Biochemist: The target is a PqqD family protein from the Terrabacteria group, possibly just one domain: MSAPFLAAELDGEVVLLDVAKARLIHLDSAARRVWEACEGRTTAEMTATLGGPEQHLAESLRSLADAGVLWEEDGRWRRASLRWVGPR

The starting antibody Fv is: VH: EVQLVESGGGLVQPGGSLRLSCAASGFTSNILAIHWVRQAPGKGLEWVASINSITGYTSYADSVKGRFTISADTSKNTAYLQMNSLRAEDTAVYYCARGTLRRSGGLIFTSGFDYWGQGTLVTVSS VL: DIQMTQSPSSLSASVGDRVTITCRASQSIRNLLAWYQQKPGKAPKLLIYSASNLQSGVPSRFSGSRSGTDFTLTISSLQPEDFATYYCQQDFSTPDTFGQGTKVEIK

A model of the two together, with the target as the first chain:
């Protein structure tokens, strides 16, 4: 099953390409950490894993969702499927 | 200030051709994609075509596929819509549109078309 | 293709009324939905992006929300300048699709 996003790493940051929409999304290293940790977790579980104020985490998750790269389902975060390209 | 200006509309016979231009000015515009959206008289909005100016990737509505070609000249900050084999149902105001980069929560992305041109009327009539 | 079904197709309301417009996607589009306002003879104007975010310069009486595949645009207190046609747009998959529009008329 093909992934909806291609992912590439640049200096610890991530660029995502939604090929069908020709849409690029850039994540800095902090947003990348949230995005990598989110699959299958509640916001509370992510706070325990990543540390820091829950309000800052909620803001980061909101922005990731606004960009369409993750969503909440039954209180748990899901992220879009991806395929890494180039060196990681 | 970002500004989009369409040109090239006019009256054309069925089967004819027309080329629309969308000239962009200002540097705050979204350089990832340029879109054409049309509106027939008294009707709603219909997406027509898009081009990503970075990757060159294009997409088309089924109703225009094979007849319309979208392209861009980044040196002129201009996108084009070449319309061939025009039909009466292509009669519409044609808008170009694009989004700007949004920066939030450590992300850079686009969402929504927050810049639109004024529209250019294409009339296809015998 | 994803169909966007907008309702109602038209409505009449008085200044000060709360107005609600609904858009339903035929399948999941996550939160990748925008709302536009269009006045006669003018290009559309973006109101809401990513389902619930207010575009810069848009009055706070406009808001957007999502419940599953149902999306709502709300005008909390209708003003005379809000007479217009409103469109939703999904930007989740190609082809991009718009709802058929909702014409809001002031009584």
């Amino acid at each position: 099953m093909s992934a909806p996003f291609l992912a590439a790493e640049l200096d610890g940051e991530v660029v995502l390409l939604d090929v069908a929409k020709a849409r690029l999304i850039h994540l800095d290293s902090a947003a990348r950490r949230v995005w990598e940790a989110c699959e299958g977790r509640t916001t509370a579980e992510m706070t325990a894993t990543l540390g820091g104020p829950e309000q800052h985490l909620a803001e980061s998750l909101r922005s990731l969702a606004d960009a369409g790269v993750l969503w909440e389902e039954d209180g748990r975060w899901r992220r879009a499927s991806l395929r890494w390209v180039g060196p990681r | 200030e970002v500004q989009l200006v369409e040109s090239g509309g006019g009256l054309v016979q069925p089967g004819g051709s027309l080329r629309l231009s969308c000239a962009a000015s200002g540097f705050t515009s979204n350089i990832l994609a340029i879109h054409w959206v049309r509106q027939a008289p008294g009707k709603g909005l219909e997406w027509v075509a898009s081009i990503n100016s970075i990757t060159g990737y294009t997409s088309y509505a089924d109703s225009v596929k094979g007849r319309f070609t979208i392209s861009a000249d980044t040196s002129k900050n201009t996108a084009y819509l070449q319309m061939n084999s025009l039909r009466a149902e292509d009669t519409a105001v044609y808008y170009c549109a694009r989004g700007t980069l949004r920066r939030s929560g450590g992300l850079i992305f686009t969402s929504g078309f927050d810049y639109w041109g004024q529209g250019t009327l294409v009339t296809v009539s015998s | 293709d994803i169909q966007m079904t907008q309702s109602p197709s038209s409505l009449s309301a008085s200044v000060g009324d709360r107005v609600t417009i609904t858009c339903r996607a035929s399948q999941s589009i996550r939160n990748l939905l925008a709302w536009y306002q269009q006045k006669p003879g003018k290009a559309p104007k973006l109101l809401i992006y990513s389902a619930s975010n207010l575009q810069s310069g848009v009055p706070s009486r406009f808001s957007g929300s999502r419940s599953g595949t149902d999306f709502t645009l709300t005008i909390s207190s209708l003003q005379p300048e809000d007479f217009a046609t409103y469109y939703c747009q999904q930007d989740f998959s190609t082809p991009d699709t718009f709802g058929q529009g909702t014409k809001v008329e002031i009584k």

Structural biologist: All the structures and binding outcomes here are computed predictions, not measurements.

Biochemist: Numbering each chain sequentially, with H: for heavy, L: for light and no prefix for the target, the first step is H:T110Q. This CDR-H3 threonine grazes R23. Is predicted binding up, down or flat?

Structural biologist: Up, so this becomes the running best. Glutamine brushes both R23 and L24, and H:G105 gains a backbone hydrogen bond to S60, though L:N31 loses its bond to A65. The longer side chain may help seat the loop.

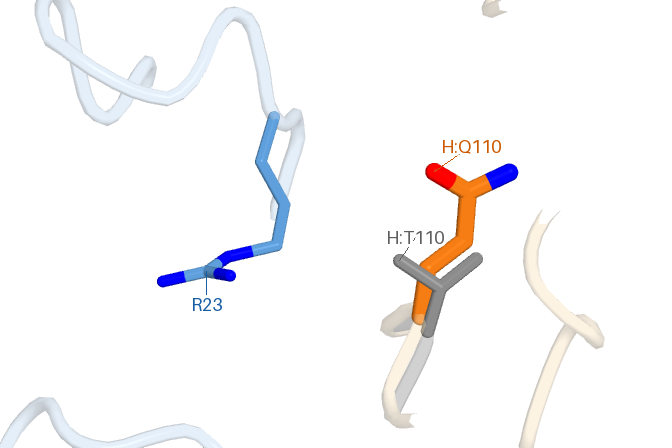
H:T110Q near R23, with the old side chain gray, the new one orange and target residues blue. Throughout, dashed lines are the polar contacts of just the one model drawn; the text goes by what most predictions agree on, which may be fewer bonds.

Biochemist: In CDR-L1, L:R30 hydrogen-bonds to the G68 backbone and rests against W71. Is L:R30N predicted to be deleterious?

Structural biologist: Yes, severely. Asparagine still meets W71 but loses the G68 bond. It probably lacks arginine's reach and its broad, charged face for covering an aromatic ring.

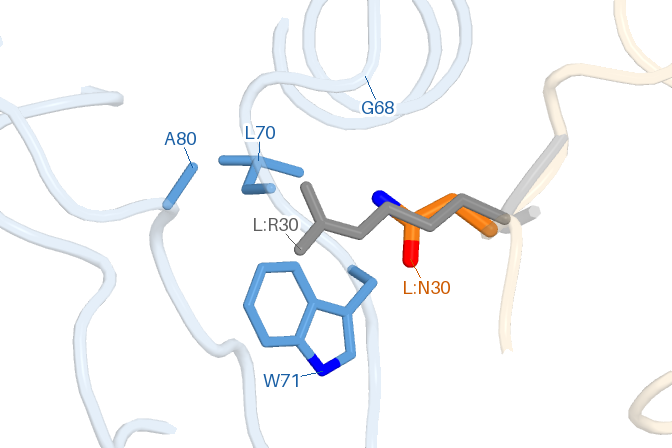
L:R30N beside G68, L70 and W71.

Biochemist: H:G106 pairs backbone to backbone with D28, while L:F92 in CDR-L3 skims K21. With H:G106Y and L:F92E, would you predict a stronger or weaker binder?

Structural biologist: Weaker. The pose shifts: tyrosine lies against A31, S63 and L64, and its backbone pairs with H26 instead. The glutamate makes a backbone hydrogen bond to R23. Fitting the ring may displace the loop, but either replacement could be responsible.

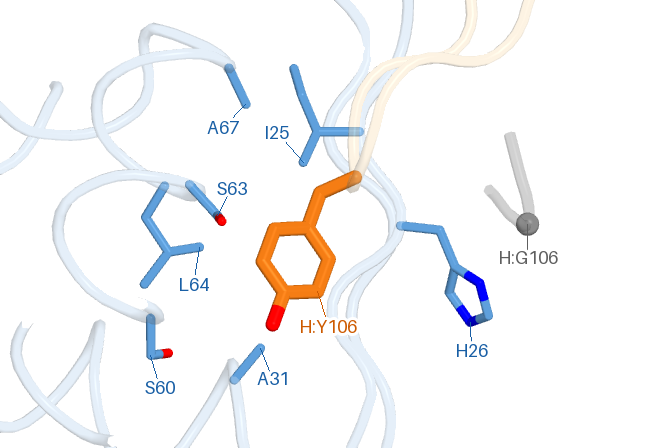
H:G106Y near H26, A31, S63 and L64, with the old binder laid onto the new pose.

Biochemist: Next come H:S104E and H:G106N, replacing a serine that hydrogen-bonds to S63 and that same glycine. Is this variant predicted to bind more tightly than the running best?

Structural biologist: No, far less tightly, and the model cannot place it reliably. Larger side chains may crowd this turn, and nearby D28 and E59 could repel glutamate.

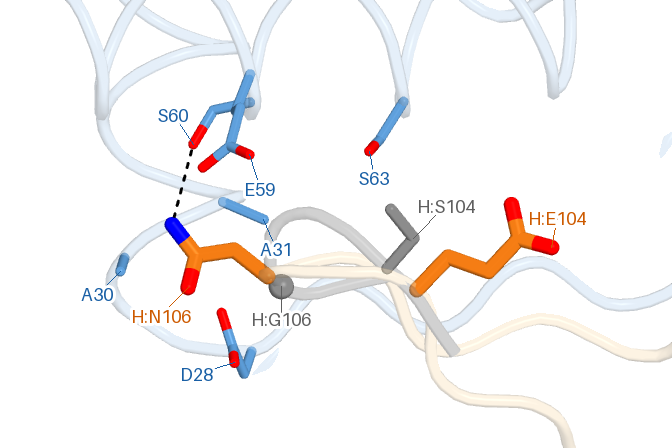
H:G106N and H:S104E near D28, E59 and S63.

Biochemist: H:I108 pairs its backbone with H26, and H:S111 lightly touches D66. Suppose someone swaps in H:I108L and H:S111G. Is that a predicted upgrade?

Structural biologist: No, a big downgrade. Leucine keeps the pairing and adds packing against H26, but glycine makes no lasting contact, and the bond from H:G105 to S60 goes. Losing a strand-favoring isoleucine while adding a flexible glycine might loosen the loop.

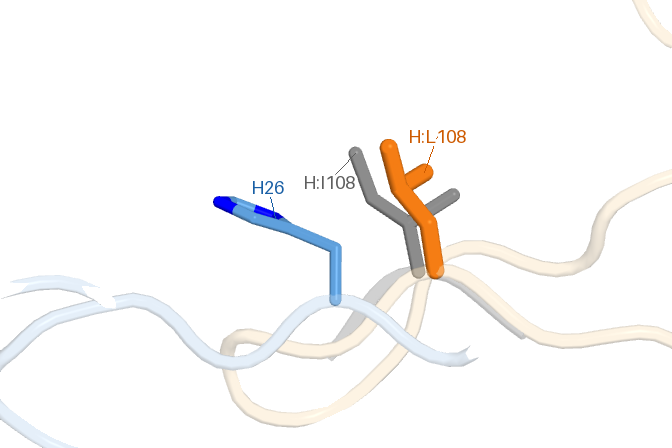
H:I108L beside H26.

Biochemist: Now H:G106N, at the D28 contact, comes with L:L32I, where the CDR-L1 leucine sits against G68. Is computed binding up, down or flat?

Structural biologist: Sharply down, with no dependable pose. Asparagine is again a suspect, although isoleucine's earlier branching could also spoil the fit against G68.

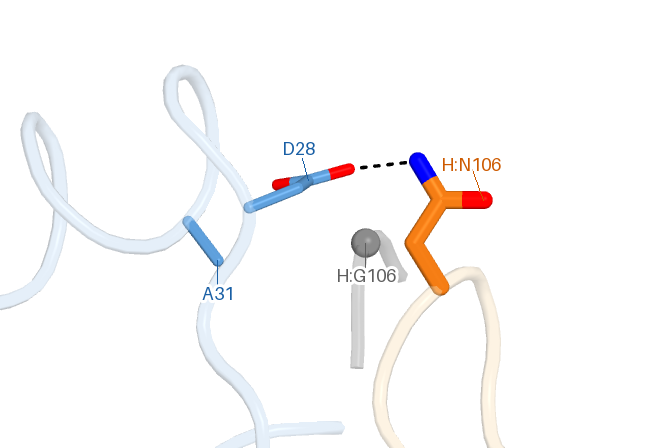
H:G106N near D28 and A31.

Biochemist: H:Y57 in CDR-H2 covers V19 and A22. Is H:Y57S, together with H:G106N, deleterious in the model?

Structural biologist: Yes, badly, and the placement is again uncertain. Serine cannot supply the ring's nonpolar surface. Still, H:G106N recurs in these steep losses, suggesting that the turn needs glycine's small size or flexibility, though that replacement is never tested alone.

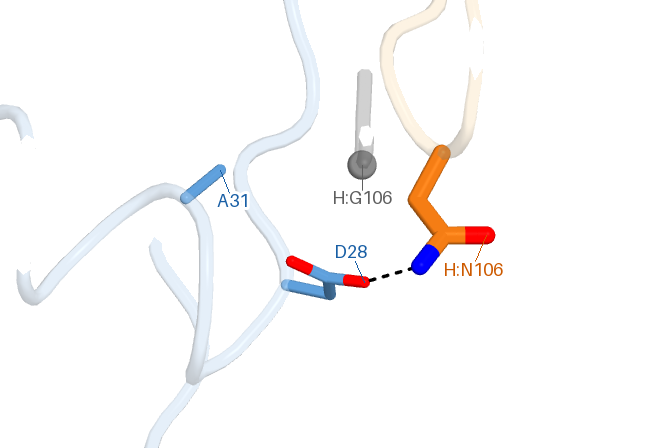
H:G106N with target residues D28 and A31.

Biochemist: What about H:S111D alone, at the serine skirting D66? Would you expect a stronger or weaker binder?

Structural biologist: Much weaker, with no convincing pose. Repulsion from D66 is plausible. The variant with uncharged glycine here also fares poorly, so serine may additionally support the loop's shape.

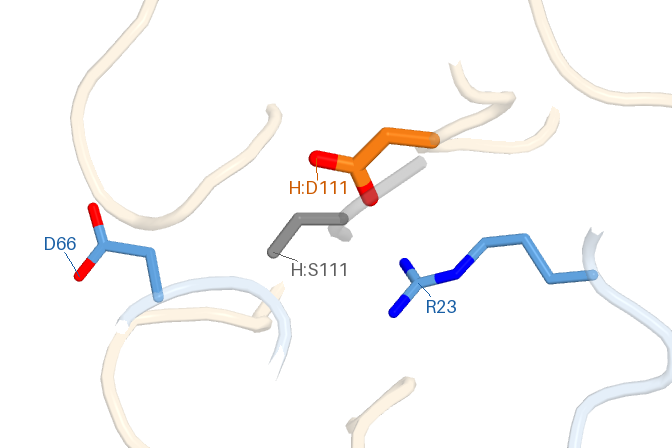
H:S111D near R23 and D66.

Biochemist: H:L107 nestles against L27, S63 and L64, and L:F92 skims K21. Does the H:L107V and L:F92V variant bind more tightly in the prediction?

Structural biologist: No, about as tightly, so the running best stays. H:V107 keeps S63 and L64 but lets go of L27, while L:V92 brushes A20 and K21. Contacts elsewhere come and go. A smaller hydrophobic residue seems tolerable at both positions.

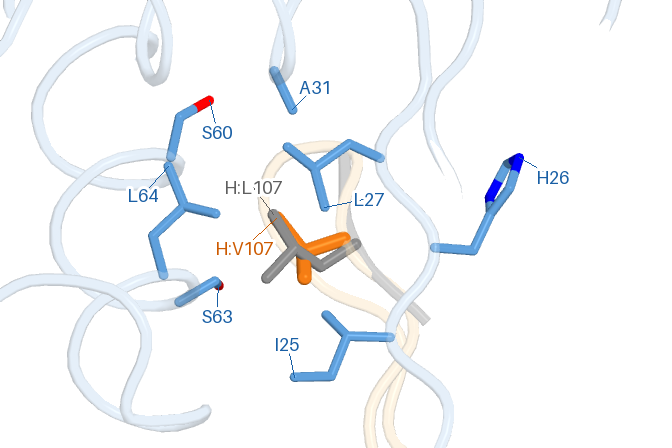
H:L107V among I25, L27, S63 and L64.

Biochemist: Suppose we swap in H:S111E, beside D66, and L:D96G, at a CDR-L3 aspartate that forms a salt bridge with K21. Would the model call that an upgrade?

Structural biologist: No, a steep downgrade, without a trustworthy pose. An acid at H:111 may again be unwelcome, and glycine cannot make the salt bridge. Their effects can't be separated.

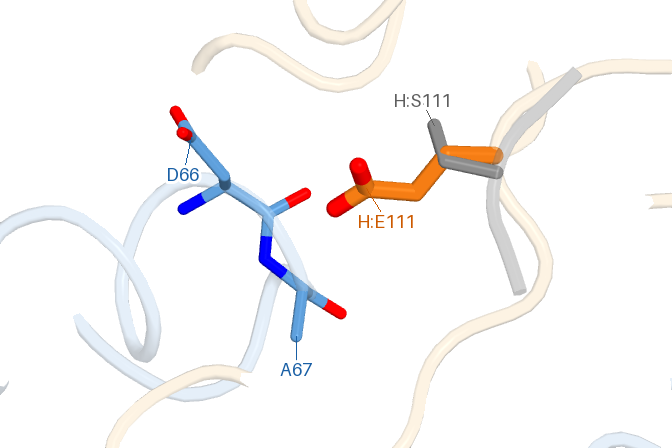
H:S111E near D66 and A67, with the variant laid onto the earlier design's pose.

Biochemist: In CDR-H3, H:G99 has no consistent target contact, while H:F109 lies against I25, D66 and A67. After H:G99L and H:F109Y, is predicted binding up, down or flat?

Structural biologist: Up, and both join H:T110Q in the running best. Leucine reaches R23, perhaps filling space along its side chain, and tyrosine keeps phenylalanine's partners. L:R30 loses its G68 bond, so that bond alone probably doesn't explain the arginine's value.

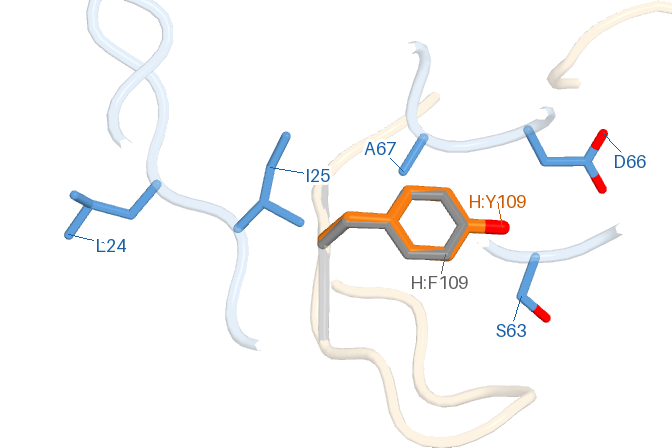
H:F109Y against I25, D66 and A67.

Biochemist: L:R30 still rests on W71, and L:N53 in CDR-L2 hydrogen-bonds to D66. Are L:R30G and L:N53R together predicted to be deleterious?

Structural biologist: Yes. Glycine leaves W71 uncovered. The new arginine forms a salt bridge with D66 but also presses against the like-charged R62. Lost packing and repulsion may outweigh the bridge.

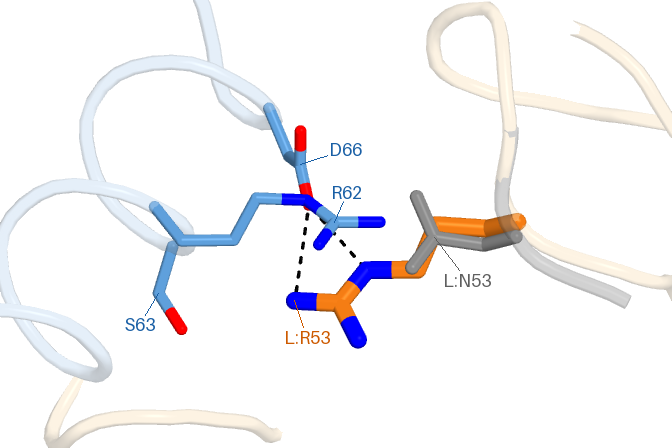
L:N53R near R62, S63 and D66.

Biochemist: Then take L:R30K, at the W71 contact, with L:S50H. That CDR-L2 serine touches D66 and hydrogen-bonds to its backbone. Is the modelled binder stronger or weaker?

Structural biologist: Much weaker. Lysine only grazes W71, so positive charge alone seems insufficient. Histidine keeps serine's contacts, but H:Y109 comes away from D66 and L:L32 from G68, possibly because the ring crowds them.

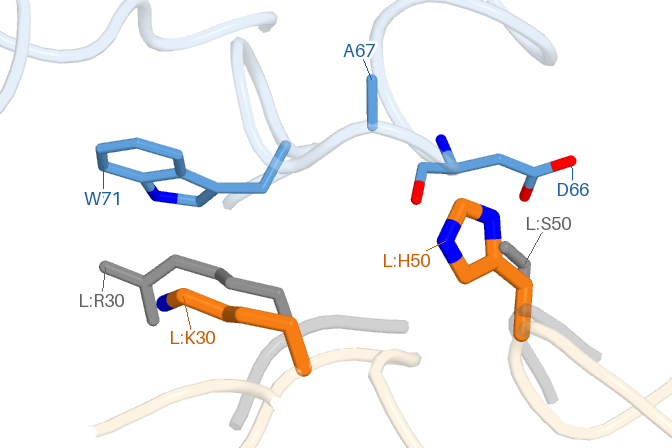
L:S50H and L:R30K near D66, A67 and W71.

Biochemist: H:H35 in CDR-H1 makes no persistent target contact, and L:T94 in CDR-L3 hydrogen-bonds to the A20 backbone. Is the H:H35D and L:T94L variant expected to bind more tightly?

Structural biologist: Yes, more tightly, and both enter the running best. Leucine pairs backbones with A20 and packs against K21, plausibly using lysine's nonpolar stem. H:L107 also picks up I25. The aspartate has no steady target partner, so contacts don't reveal its share.

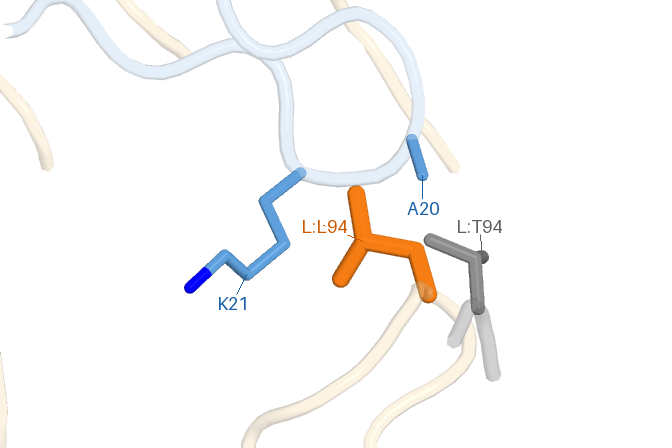
L:T94L beside A20 and K21.

Biochemist: Suppose H:Y109K replaces the ring lying on I25, D66 and A67. Is that a computed upgrade?

Structural biologist: No, a large downgrade. Lysine keeps I25 and hydrogen-bonds to S63, but gives up D66 and A67, while H:S104 loses a bond to S63. Despite the nearby acid, this spot appears to prefer a broad ring to a positive charge.

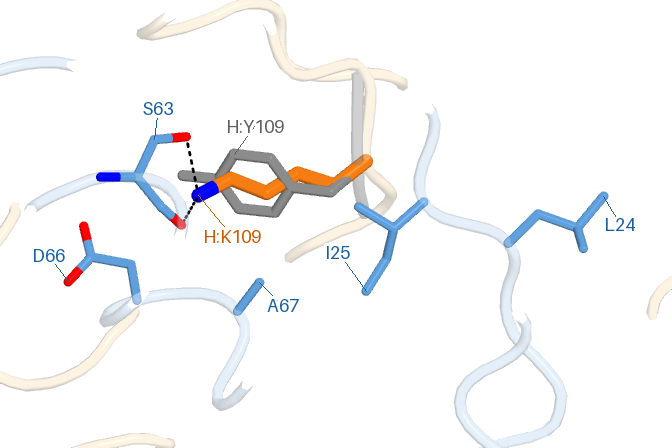
H:Y109K near I25, S63, D66 and A67.

Biochemist: At that same ring, H:Y109F comes with L:S50G, replacing the serine bonded to D66. Is predicted binding up, down or flat?

Structural biologist: Flat, so neither is kept. Phenylalanine retains tyrosine's partners and adds S63, while glycine merely brushes D66. Unless the effects cancel, neither hydroxyl matters much.

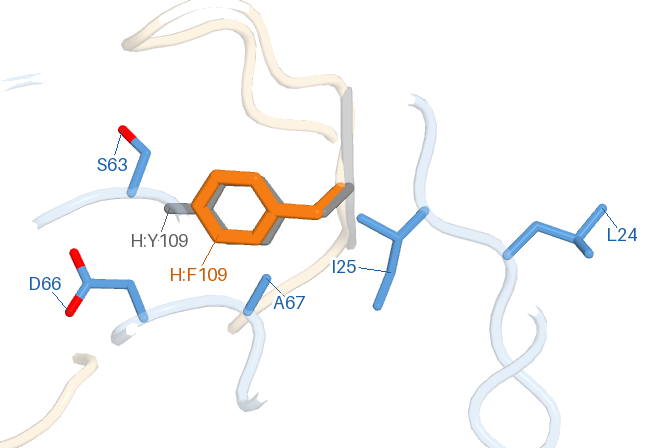
H:Y109F among I25, S63, D66 and A67.

Biochemist: H:I54 in CDR-H2 leans on L24, and L:D96 by now only grazes R23. Are H:I54F and L:D96W deleterious in the prediction?

Structural biologist: No, they are neutral together, and the running best stands. Phenylalanine keeps L24, and tryptophan lies against K21 and R23. That added packing may be offset by lost hydrogen bonds from H:N52 to A22 and from H:G105 to S60.

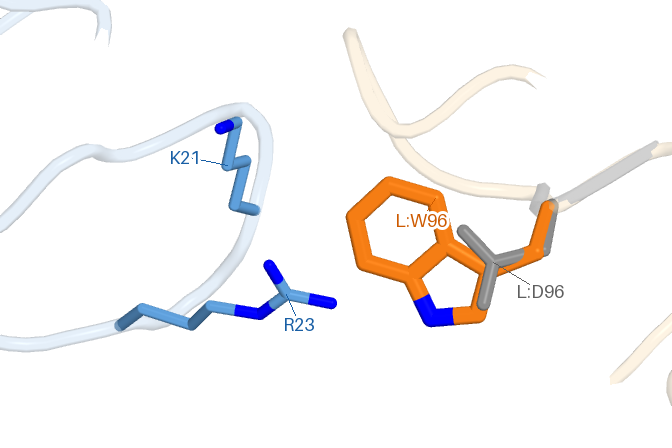
L:D96W against K21 and R23.

Biochemist: Take H:Y109D, at the ring on I25, D66 and A67, with L:S93D, whose CDR-L3 serine skims A20 and K21. Would you predict a stronger or weaker binder?

Structural biologist: Far weaker, and no reliable pose emerges. Removing the ring and putting an acid near D66 is the likely problem, consistent with the lysine result, though L:S93D may contribute.

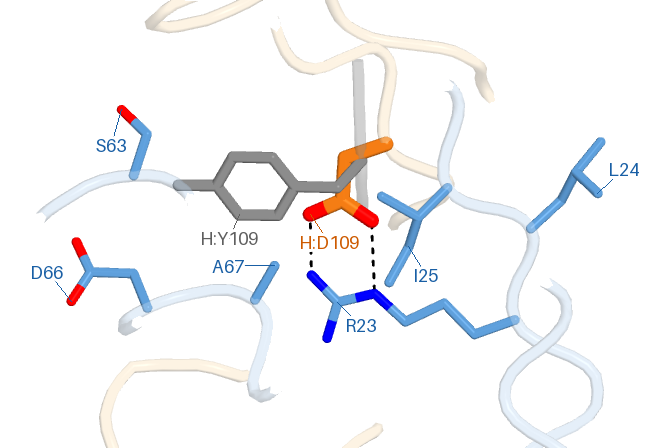
H:Y109D near I25, S63, D66 and A67.

Biochemist: Which design comes out best overall?

Structural biologist: The one carrying H:H35D, H:G99L, H:F109Y, H:T110Q and L:T94L. It has a confidently modelled interface and far better predicted binding than the start: VH: EVQLVESGGGLVQPGGSLRLSCAASGFTSNILAIDWVRQAPGKGLEWVASINSITGYTSYADSVKGRFTISADTSKNTAYLQMNSLRAEDTAVYYCARLTLRRSGGLIYQSGFDYWGQGTLVTVSS VL: DIQMTQSPSSLSASVGDRVTITCRASQSIRNLLAWYQQKPGKAPKLLIYSASNLQSGVPSRFSGSRSGTDFTLTISSLQPEDFATYYCQQDFSLPDTFGQGTKVEIK

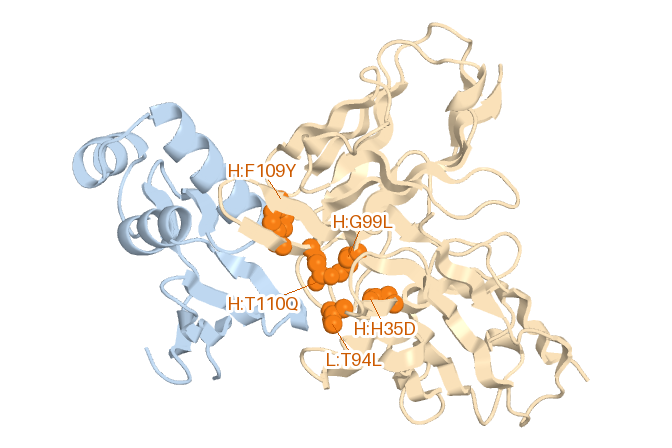
The final complex, with the target pale blue, the binder pale orange and side chains that differ from the start as orange spheres.

Biochemist: So what does this target want from a binder?

Structural biologist: The predictions favor a CDR-H3 that pairs its backbone with H26 and D28 while fitting against the helix around S63. That means keeping serine at H:104, glycine at H:106 and isoleucine at H:108, with an aliphatic residue at H:107 against L64 and an aromatic ring at H:109 over I25 and A67. Glutamine suits H:110, and serine is safest at H:111.

Around that loop, they favor arginine at L:30 against W71 and a neutral hydrogen-bond donor at L:53 for D66. At the basic K21 and R23 patch, L:D91 keeps a salt bridge to R23, and leucines at H:99 and L:94 add packing, though each arrives with another replacement.

They disfavor larger residues in the H:104 to H:106 turn, charge at H:109, acids at H:111 and giving up L:R30. A new salt bridge or hydrogen bond is a poor trade when it comes with lost packing.